# Mutating a nanobody against a retinoic acid-binding protein

The target is cellular retinoic acid-binding protein 1-like, from Comatulida.

Target sequence: MANFSGTWKLKEAQNFEELLEKVGITPELKAKLSSSDAVPTVEIKQDGDNFTIKTITKLKTRENSFKVGETFVDQDIKEIKGIDVTVKSAWEGGKLVLTNAKEATGTKAERELVNGEMHVTFTYQGVVAKRIFTKA

Starting nanobody, numbered sequentially along the chain: QVQLQESGGGLVQPGGSLRLSCAASGSVSGYLVIGWYRQAPGKQREQVATIISDGSTGYADSVKGRFTISRDNAKNTVYLQMNSLKPEDTAVYYCNAVVLSSTGLPASSWGQGTQVTVSS

This is the structural model for those sequences.
Amino acid sequence: MANFSGTWKLKEAQNFEELLEKVGITPELKAKLSSSDAVPTVEIKQDGDNFTIKTITKLKTRENSFKVGETFVDQDIKEIKGIDVTVKSAWEGGKLVLTNAKEATGTKAERELVNGEMHVTFTYQGVVAKRIFTKA
Amino acid sequence: QVQLQESGGGLVQPGGSLRLSCAASGSVSGYLVIGWYRQAPGKQREQVATIISDGSTGYADSVKGRFTISRDNAKNTVYLQMNSLKPEDTAVYYCNAVVLSSTGLPASSWGQGTQVTVSS
Repeated sequence: MANFSGTWKLKEAQNFEELLEKVGITPELKAKLSSSDAVPTVEIKQDGDNFTIKTITKLKTRENSFKVGETFVDQDIKEIKGIDVTVKSAWEGGKLVLTNAKEATGTKAERELVNGEMHVTFTYQGVVAKRIFTKA
Repeated sequence: QVQLQESGGGLVQPGGSLRLSCAASGSVSGYLVIGWYRQAPGKQREQVATIISDGSTGYADSVKGRFTISRDNAKNTVYLQMNSLKPEDTAVYYCNAVVLSSTGLPASSWGQGTQVTVSS
């Protein structure tokens, strides 16, 4: 079982510009959102199936805690948008997979360890993008 | 509950101005992206203007120099100032906001739209 515990910094992003186009980013803003200044530091505490994932920027720290196999309400979305979005978490082929329980299939975030790096794959509206993180 | 509420649309003569408002139920500085989009009858929805969390803005080429996006964090509102309006700006204008959670899941919300009609 993979252990994602640590502080993670962005190393590389792949196809993230296409993901940004799906959410409506103009061309001149794509580079800013792909830069390390706009990308949070990710801290993960994992104890077996119990996770706390934090994202830390200069403006705000965001956090969710959950146990794999149990649904939970996404606290970041609740704080920002005032709605309850239920998230499903599961281990799939050695990957940690998080999906929105109420939206159609095809919206997910997957995490795996590849040679000590954390690969985060985002799927949204048919676009697949990746961020690769290294331990700080 | 209404997440985003557009207002300020209406009928205006060519060359005129309107200011659209998008009131958010949560903090506008907490969104990854907030943007204005428009859809004319029989056409695909197109982006018009966006503002990101650090305040940087971007515009479609068709509106550069005429439209200005801004935000007021105290009122949790994003504005689209539309000047020098043309008949081709006629559309329903929508506000959209996107957040990227610590889970890695994106979430977006659309307003219900406000009609802008530039009479010819």

Every structure and change in binding described here is predicted, not measured.

## 1. Isoleucine in place of Val99

Isoleucine in place of Val99, in the binder's CDR3 loop, brings an improvement in predicted affinity. Valine rests against the target's Ile80 and Lys81, whereas isoleucine keeps Ile80 and trades Lys81 for Arg62 and Asp76. Its extra carbon probably fills the space a little better. This mutant becomes the current lead.

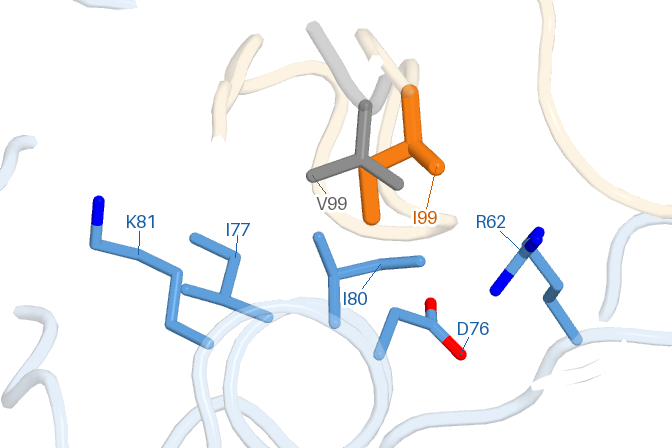
Isoleucine (orange) in place of Val99 (gray), with target residues Arg62, Asp76, Ile77, Ile80 and Lys81 (blue). Dashes in these pictures mark polar contacts in a single prediction; the text goes by what most predictions agree on, which may be fewer bonds.

## 2. Tryptophan in place of Thr103

For predicted binding, tryptophan in place of Thr103 in CDR3 is highly detrimental. Threonine sits among the target's Asn64, Phe72 and Leu98, hydrogen-bonding to Asp74 and, through its backbone, to Arg111. The mutant cannot be placed reliably on the target, so its contacts are unknown, but a double ring is probably too large for this site.

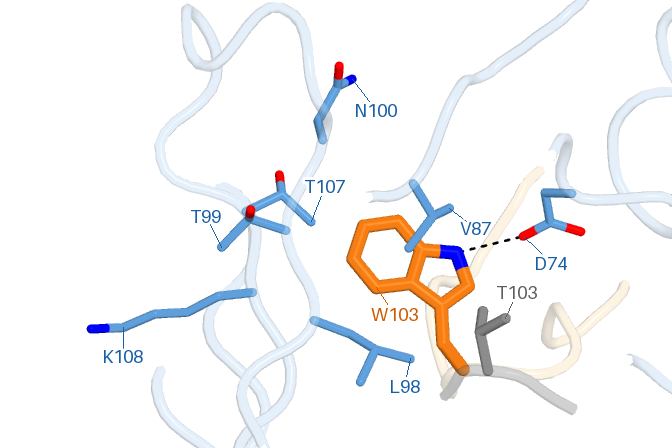
Tryptophan in place of Thr103, with target residues including Asp74, Val87 and Leu98.

## 3. Phenylalanine in place of Pro106

The model suggests that phenylalanine in place of Pro106 in CDR3 leaves affinity higher than before. Proline leans only on the target's Tyr124. Phenylalanine also reaches Leu19, Val23 and Phe122, a hydrophobic cluster well suited to an aromatic ring, and adds a backbone hydrogen bond to Thr107. That seems to outweigh losses elsewhere, including the bond from binder Tyr37 to target Gly24. The mutation is kept.

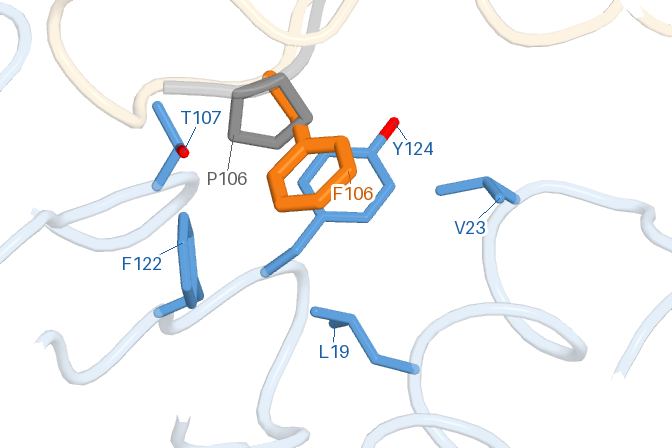
Phenylalanine in place of Pro106, with target residues Leu19, Val23, Thr107, Phe122 and Tyr124.

## 4. Tryptophan in place of Thr50

Tryptophan in place of Thr50, in CDR2, brings a decline in predicted affinity from the current lead. Both side chains touch the target's Leu29, but only threonine hydrogen-bonds to the backbone of Gly24. The binder's neighbouring contacts reshuffle too: Gln47 switches from target Gly24 to Thr26, and Tyr37 regains Gly24. The bulky ring appears to shift this edge of the interface, and Thr50 stays.

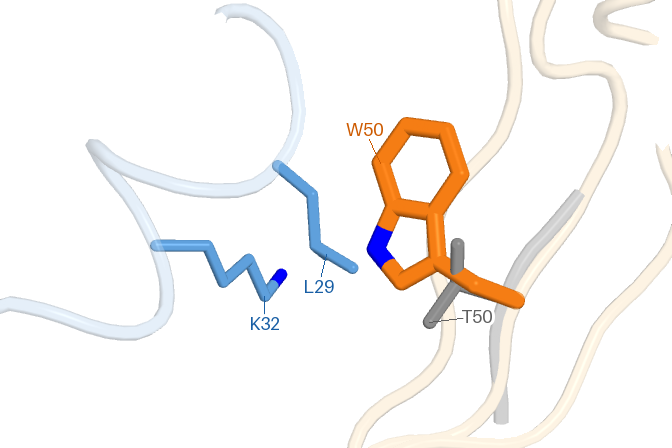
Tryptophan in place of Thr50, with the old binder laid onto the new pose beside target residues Leu29 and Lys32.

## 5. Aspartate in place of Gly58, glutamate in place of Ser108

For modelled binding, aspartate in place of Gly58 (CDR2) together with glutamate in place of Ser108 (CDR3) is neutral. Where glycine hardly meets the target, aspartate hydrogen-bonds to Thr26 and contacts Leu29. It also brings a negative charge close to the target's Glu28, which may cancel the gain. Binder position 108 only grazes the target before and after. Neither mutation is taken forward from this mutant.

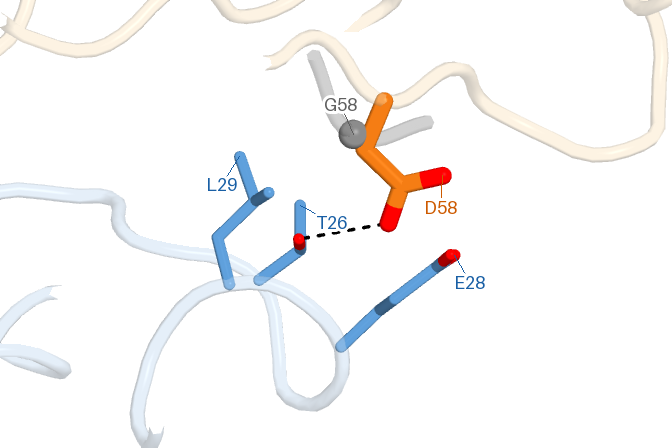
Aspartate in place of Gly58, with target residues Thr26, Glu28 and Leu29.

## 6. Isoleucine in place of Thr57

The model suggests that isoleucine in place of Thr57 in CDR2 leaves affinity about where it was. Threonine just brushes the target's Glu28 and Leu29, and isoleucine just brushes Leu29, so the greasier side chain has little to bury itself against. Binder Gln47 loses its bond to target Gly24 at no evident cost. The current lead is unchanged.

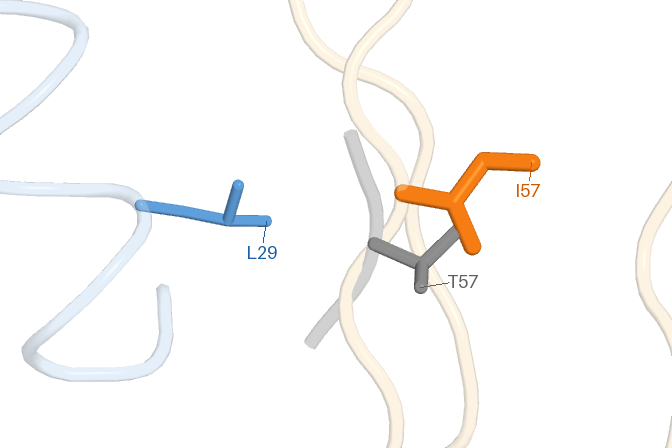
Isoleucine in place of Thr57, with target residue Leu29.

## 7. Tryptophan in place of Phe106

With tryptophan in place of Phe106, predicted affinity shows no real departure from the current lead. The larger ring keeps the target's Leu19, Val23, Phe122 and Tyr124 and extends to Phe16, but the backbone hydrogen bond to Thr107 goes. Gains and losses, here and elsewhere, seem to balance. The cluster apparently accepts either aromatic residue, and Phe106 stays.

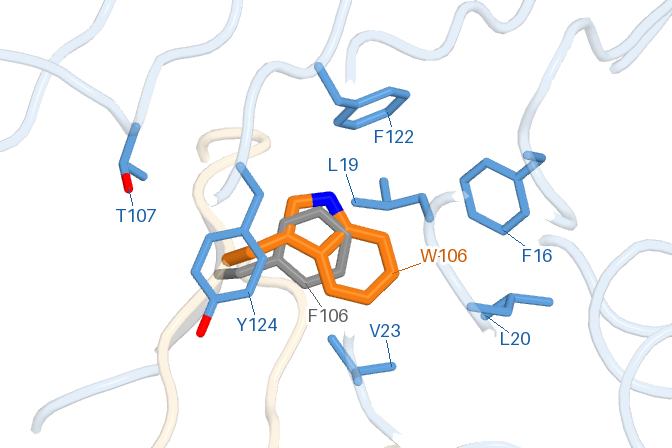
Tryptophan in place of Phe106, with target residues including Phe16, Leu19, Val23, Phe122 and Tyr124.

## 8. Serine in place of Ala107

For predicted binding, serine in place of Ala107 in CDR3 is beneficial. Serine keeps alanine's contact with the target's Ile77 and adds a hydrogen bond to Lys81. Elsewhere the binder's Ser25, Ser27 and Tyr31 gain contacts with target Ile80 or Lys81, while its Ser101 and Ser102 lose some of theirs. A small hydroxyl plausibly gives the lysine a partner without crowding it. Ser107 joins the current lead.

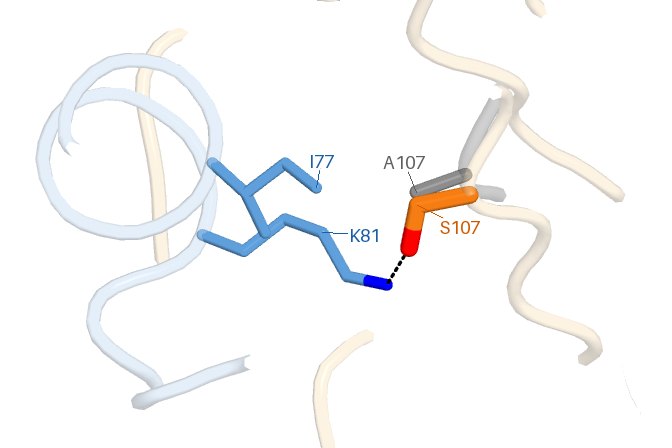
Serine in place of Ala107, with target residues Ile77 and Lys81.

## 9. Alanine in place of Gly26, tyrosine in place of Gly58

The model suggests that alanine in place of Gly26 (CDR1) and tyrosine in place of Gly58 (CDR2) leave affinity essentially unchanged. Alanine, like glycine, only skims the target near Ile80. Tyrosine settles against the target's Thr26, Glu28 and Leu29, but binder Asp54 loses its salt bridge to target Lys32, and binder Tyr59 its backbone bond to target Glu28. The new packing may merely repay those losses, and the pair is set aside.

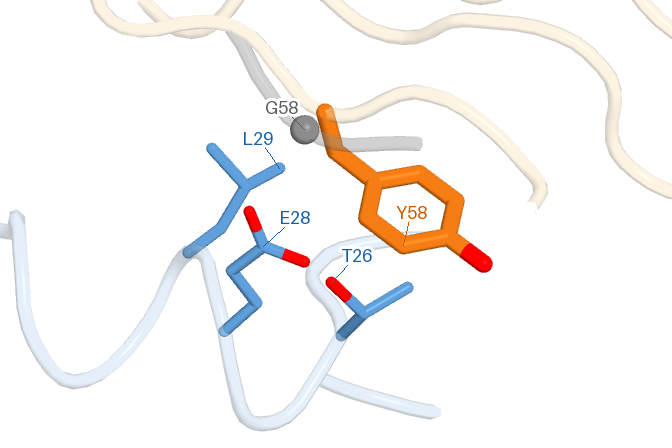
Tyrosine in place of Gly58, with target residues Thr26, Glu28 and Leu29.

## 10. Arginine in place of Phe106, threonine in place of Ser109

Arginine in place of Phe106 and threonine in place of Ser109, both in CDR3, bring a steep decline in predicted affinity. In the current lead, Phe106 fills the hydrophobic cluster and Ser109 hydrogen-bonds to the target's Lys81. No dependable structure emerges for the mutant complex. Putting a charge among nonpolar side chains is the likelier problem, although the mutations are not tested separately.

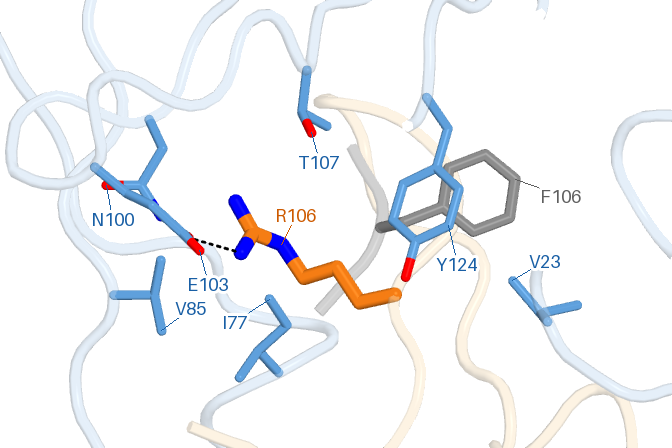
Arginine in place of Phe106, with target residues including Val23, Ile77, Thr107 and Tyr124.

## 11. Methionine in place of Gly104

For computed binding, methionine in place of Gly104 in CDR3 is strongly detrimental. Glycine makes only glancing contact with the target's Lys108, Ala109, Arg111 and Phe122. Methionine instead meets Val87, Thr99, Asn100 and Thr107, largely the surface that binder Leu105 uses. The binder's Ser101 also loses its hydrogen bond to target Asp76. Glycine may be needed for the loop's shape, however little it touches.

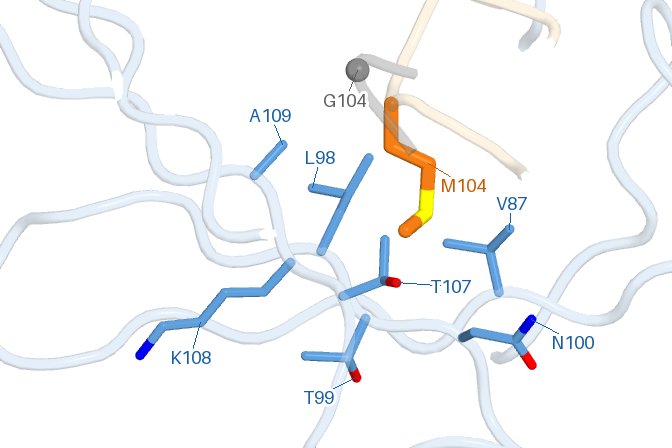
Methionine in place of Gly104, with target residues including Val87, Thr99, Asn100 and Thr107.

## 12. Isoleucine in place of Leu32, tyrosine in place of Ile99

The model suggests that isoleucine in place of Leu32 (CDR1) and tyrosine in place of Ile99 (CDR3) leave affinity lower than before. Position 32 loosens its hold on the target's Leu33. Tyrosine keeps target Ile77 and Ile80 and hydrogen-bonds to Asp76, but gives up Lys81. The binder's Ser27 and Gly30 also lose backbone bonds to the target. Either mutation could be unsettling CDR1, and both are dropped.

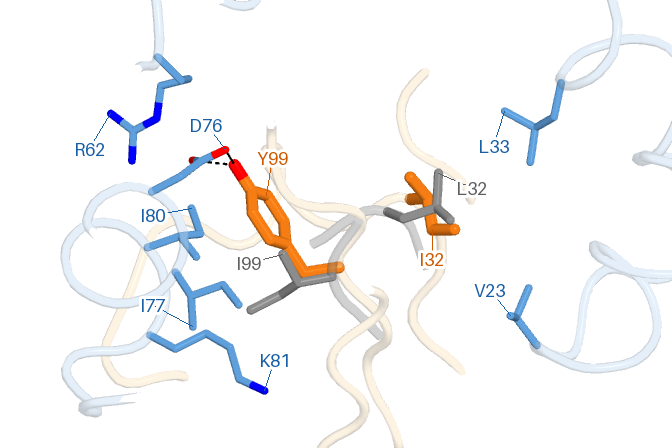
Tyrosine in place of Ile99 and isoleucine in place of Leu32, with target residues including Leu33, Asp76, Ile77 and Ile80.

## 13. Phenylalanine in place of Leu105

With phenylalanine in place of Leu105 in CDR3, predicted affinity declines from the current lead. Leucine lies against the target's Val87, Thr99, Thr107 and Lys108. The ring touches more residues, including target Val85 and Leu98, yet binder Phe106 loses its backbone bond to target Thr107, and the binder's Ser25 and Ser27 lose hydrogen bonds too. Making room for it may pull other parts out of position, so Leu105 stays.

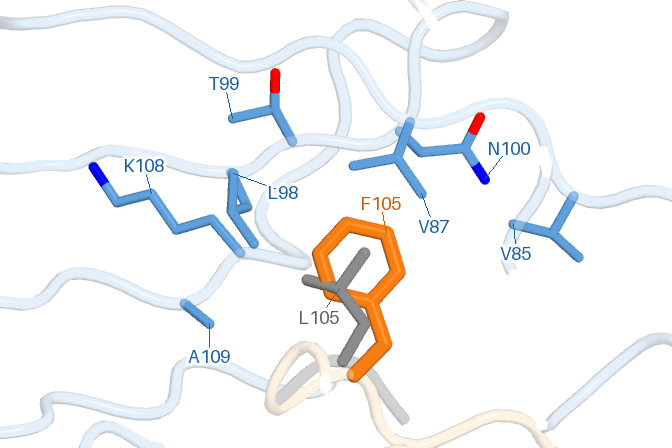
Phenylalanine in place of Leu105, with target residues including Val85, Val87, Leu98 and Lys108.

## 14. Valine in place of Ile52, asparagine in place of Thr103

For predicted binding, valine in place of Ile52 (CDR2) with asparagine in place of Thr103 (CDR3) is severely detrimental. Valine keeps the target's Leu29 and Leu33 and adds Ile25, while asparagine retains all of threonine's partners. The binder's Gly30 and Leu100 do lose backbone bonds to target Arg62, but the contacts at the mutated positions do not explain so large a drop. Neither mutation can be singled out.

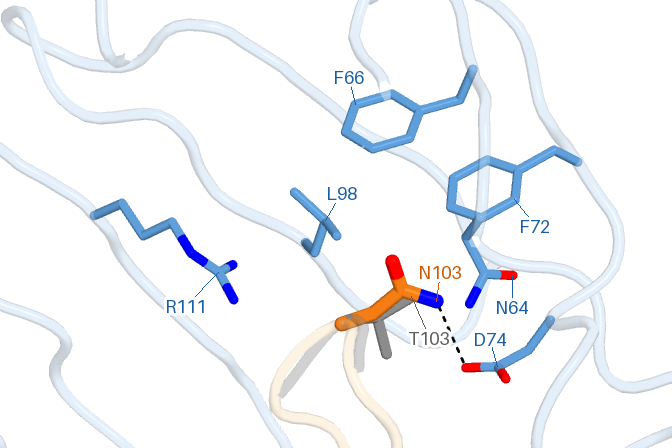
Asparagine in place of Thr103, with target residues including Asn64, Phe72, Asp74, Leu98 and Arg111.

## 15. Serine in place of Gly104, arginine in place of Phe106

The model suggests that serine in place of Gly104 and arginine in place of Phe106 leave affinity far lower than before. The mutant's placement is too uncertain to read contacts from. It loses both the flexible glycine and the ring that sits against the target's Leu19, Val23, Phe122 and Tyr124. Earlier mutants at these positions suggest that either loss could matter.

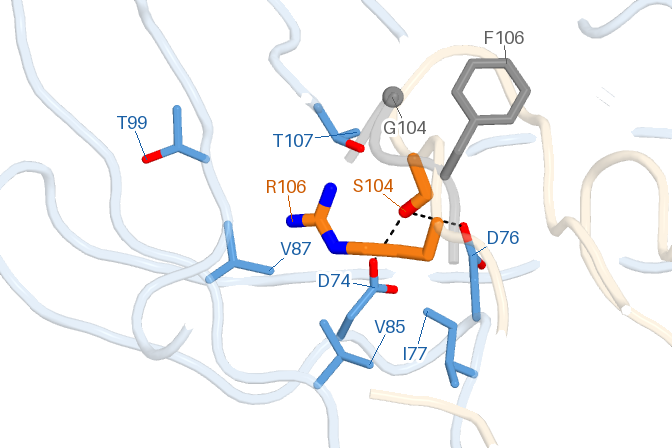
Arginine in place of Phe106 and serine in place of Gly104, with target residues including Asp74, Asp76, Val87 and Thr107.

## 16. Glutamate in place of Thr103

Glutamate in place of Thr103 brings a decline in computed affinity. It forms a salt bridge with the target's Arg111 and a hydrogen bond to Asn64, but gives up threonine's bond to Asp74, its contact with Phe72 and its backbone bond to Arg111. A longer, negative side chain probably fits poorly in a site that also holds an aspartate, even with an arginine to pair with. Thr103 stays.

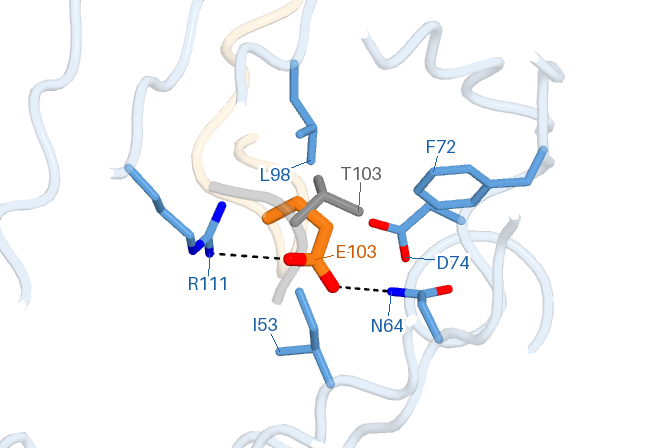
Glutamate in place of Thr103, with target residues including Asn64, Phe72, Asp74 and Arg111.

## 17. Tyrosine in place of Ile52

For modelled binding, tyrosine in place of Ile52 in CDR2 is detrimental. Isoleucine nestles against Leu29 and Leu33 on a target helix, and tyrosine exchanges Leu29 for Ile25. The salt bridge from binder Asp54 to target Lys32 disappears, as does the backbone bond from binder Leu100 to target Arg62. Isoleucine's shape seems the better match for this helix, and it is retained.

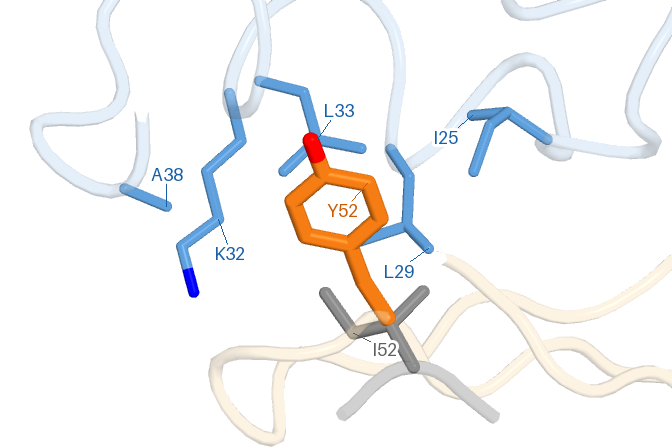
Tyrosine in place of Ile52, with target residues including Ile25, Leu29, Lys32 and Leu33.

## 18. Methionine in place of Ile99, glutamate in place of Ser108

The model suggests that methionine in place of Ile99 and glutamate in place of Ser108 leave affinity higher than before. Flexible methionine keeps the target's Ile77, Ile80 and Lys81 and adds Asp76. Where serine makes only faint contact, glutamate hydrogen-bonds to target Tyr124 and, through its backbone, to Lys81. Glutamate here was part of a neutral pair in mutant 5, but that background differs, so the credit cannot be divided. Both mutations are kept.

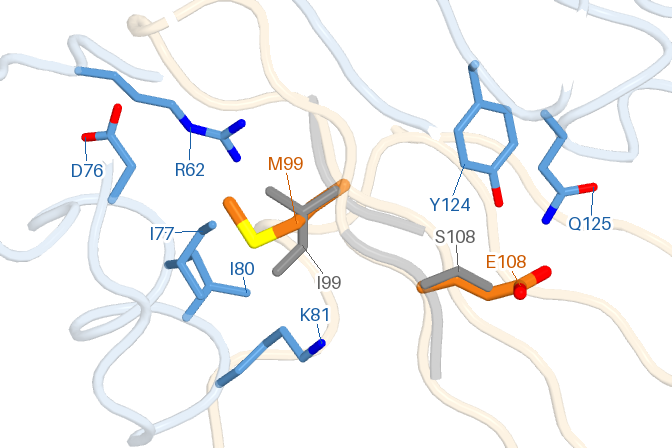
Methionine in place of Ile99 and glutamate in place of Ser108, with target residues including Asp76, Ile77, Ile80, Lys81 and Tyr124.

## The final design

Mutant 18 is the best design overall, with a confidently modelled interface and much better predicted binding than the starting nanobody. It differs from the start only in CDR3, at Met99, Phe106, Ser107 and Glu108.

Final sequence: QVQLQESGGGLVQPGGSLRLSCAASGSVSGYLVIGWYRQAPGKQREQVATIISDGSTGYADSVKGRFTISRDNAKNTVYLQMNSLKPEDTAVYYCNAVMLSSTGLFSESWGQGTQVTVSS

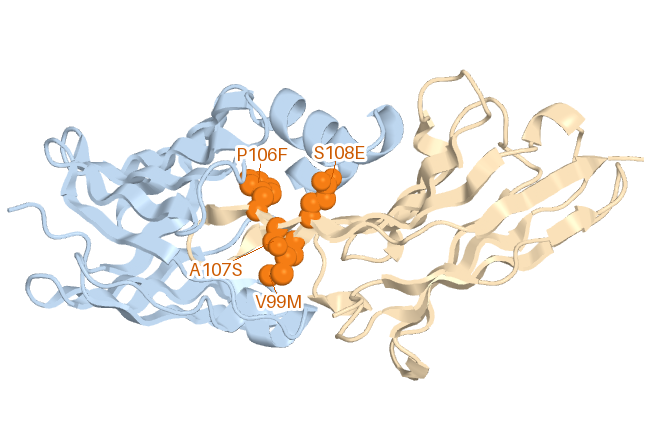
The whole final complex, with the target pale blue, the binder pale orange and the side chains that differ from the start as orange spheres.

## What this target wants from a binder

The predictions favor an interface carried by CDR3. Binder position 106 does best with an aromatic ring, phenylalanine or tryptophan, against the target's Leu19, Val23, Phe122 and Tyr124. Position 99 suits a medium-sized, nonaromatic hydrophobic residue, such as isoleucine or methionine, beside target Ile77 and Ile80. Polar residues at binder positions 107 to 109 supply hydrogen bonds to target Lys81 and Tyr124.

In the middle of that loop, the predictions favor keeping the fit as it is. The binder's small Ser101, Ser102 and Thr103 bond into the target's Asn64, Asp74, Asp76 and Arg111, while binder Gly104 and Leu105 outperform the replacements tried. In CDR2, Thr50 and Ile52 are preferred against target Leu29, and mutants involving binder positions 26, 57 and 58 make little difference.

The changes to avoid are larger rings at binder positions 50, 52, 103 and 105, negative charge at 103, added bulk at 104 and, probably, arginine at 106. Extra contacts alone are a poor guide to predicted binding here, because a side chain that touches more of the target can cost hydrogen bonds elsewhere.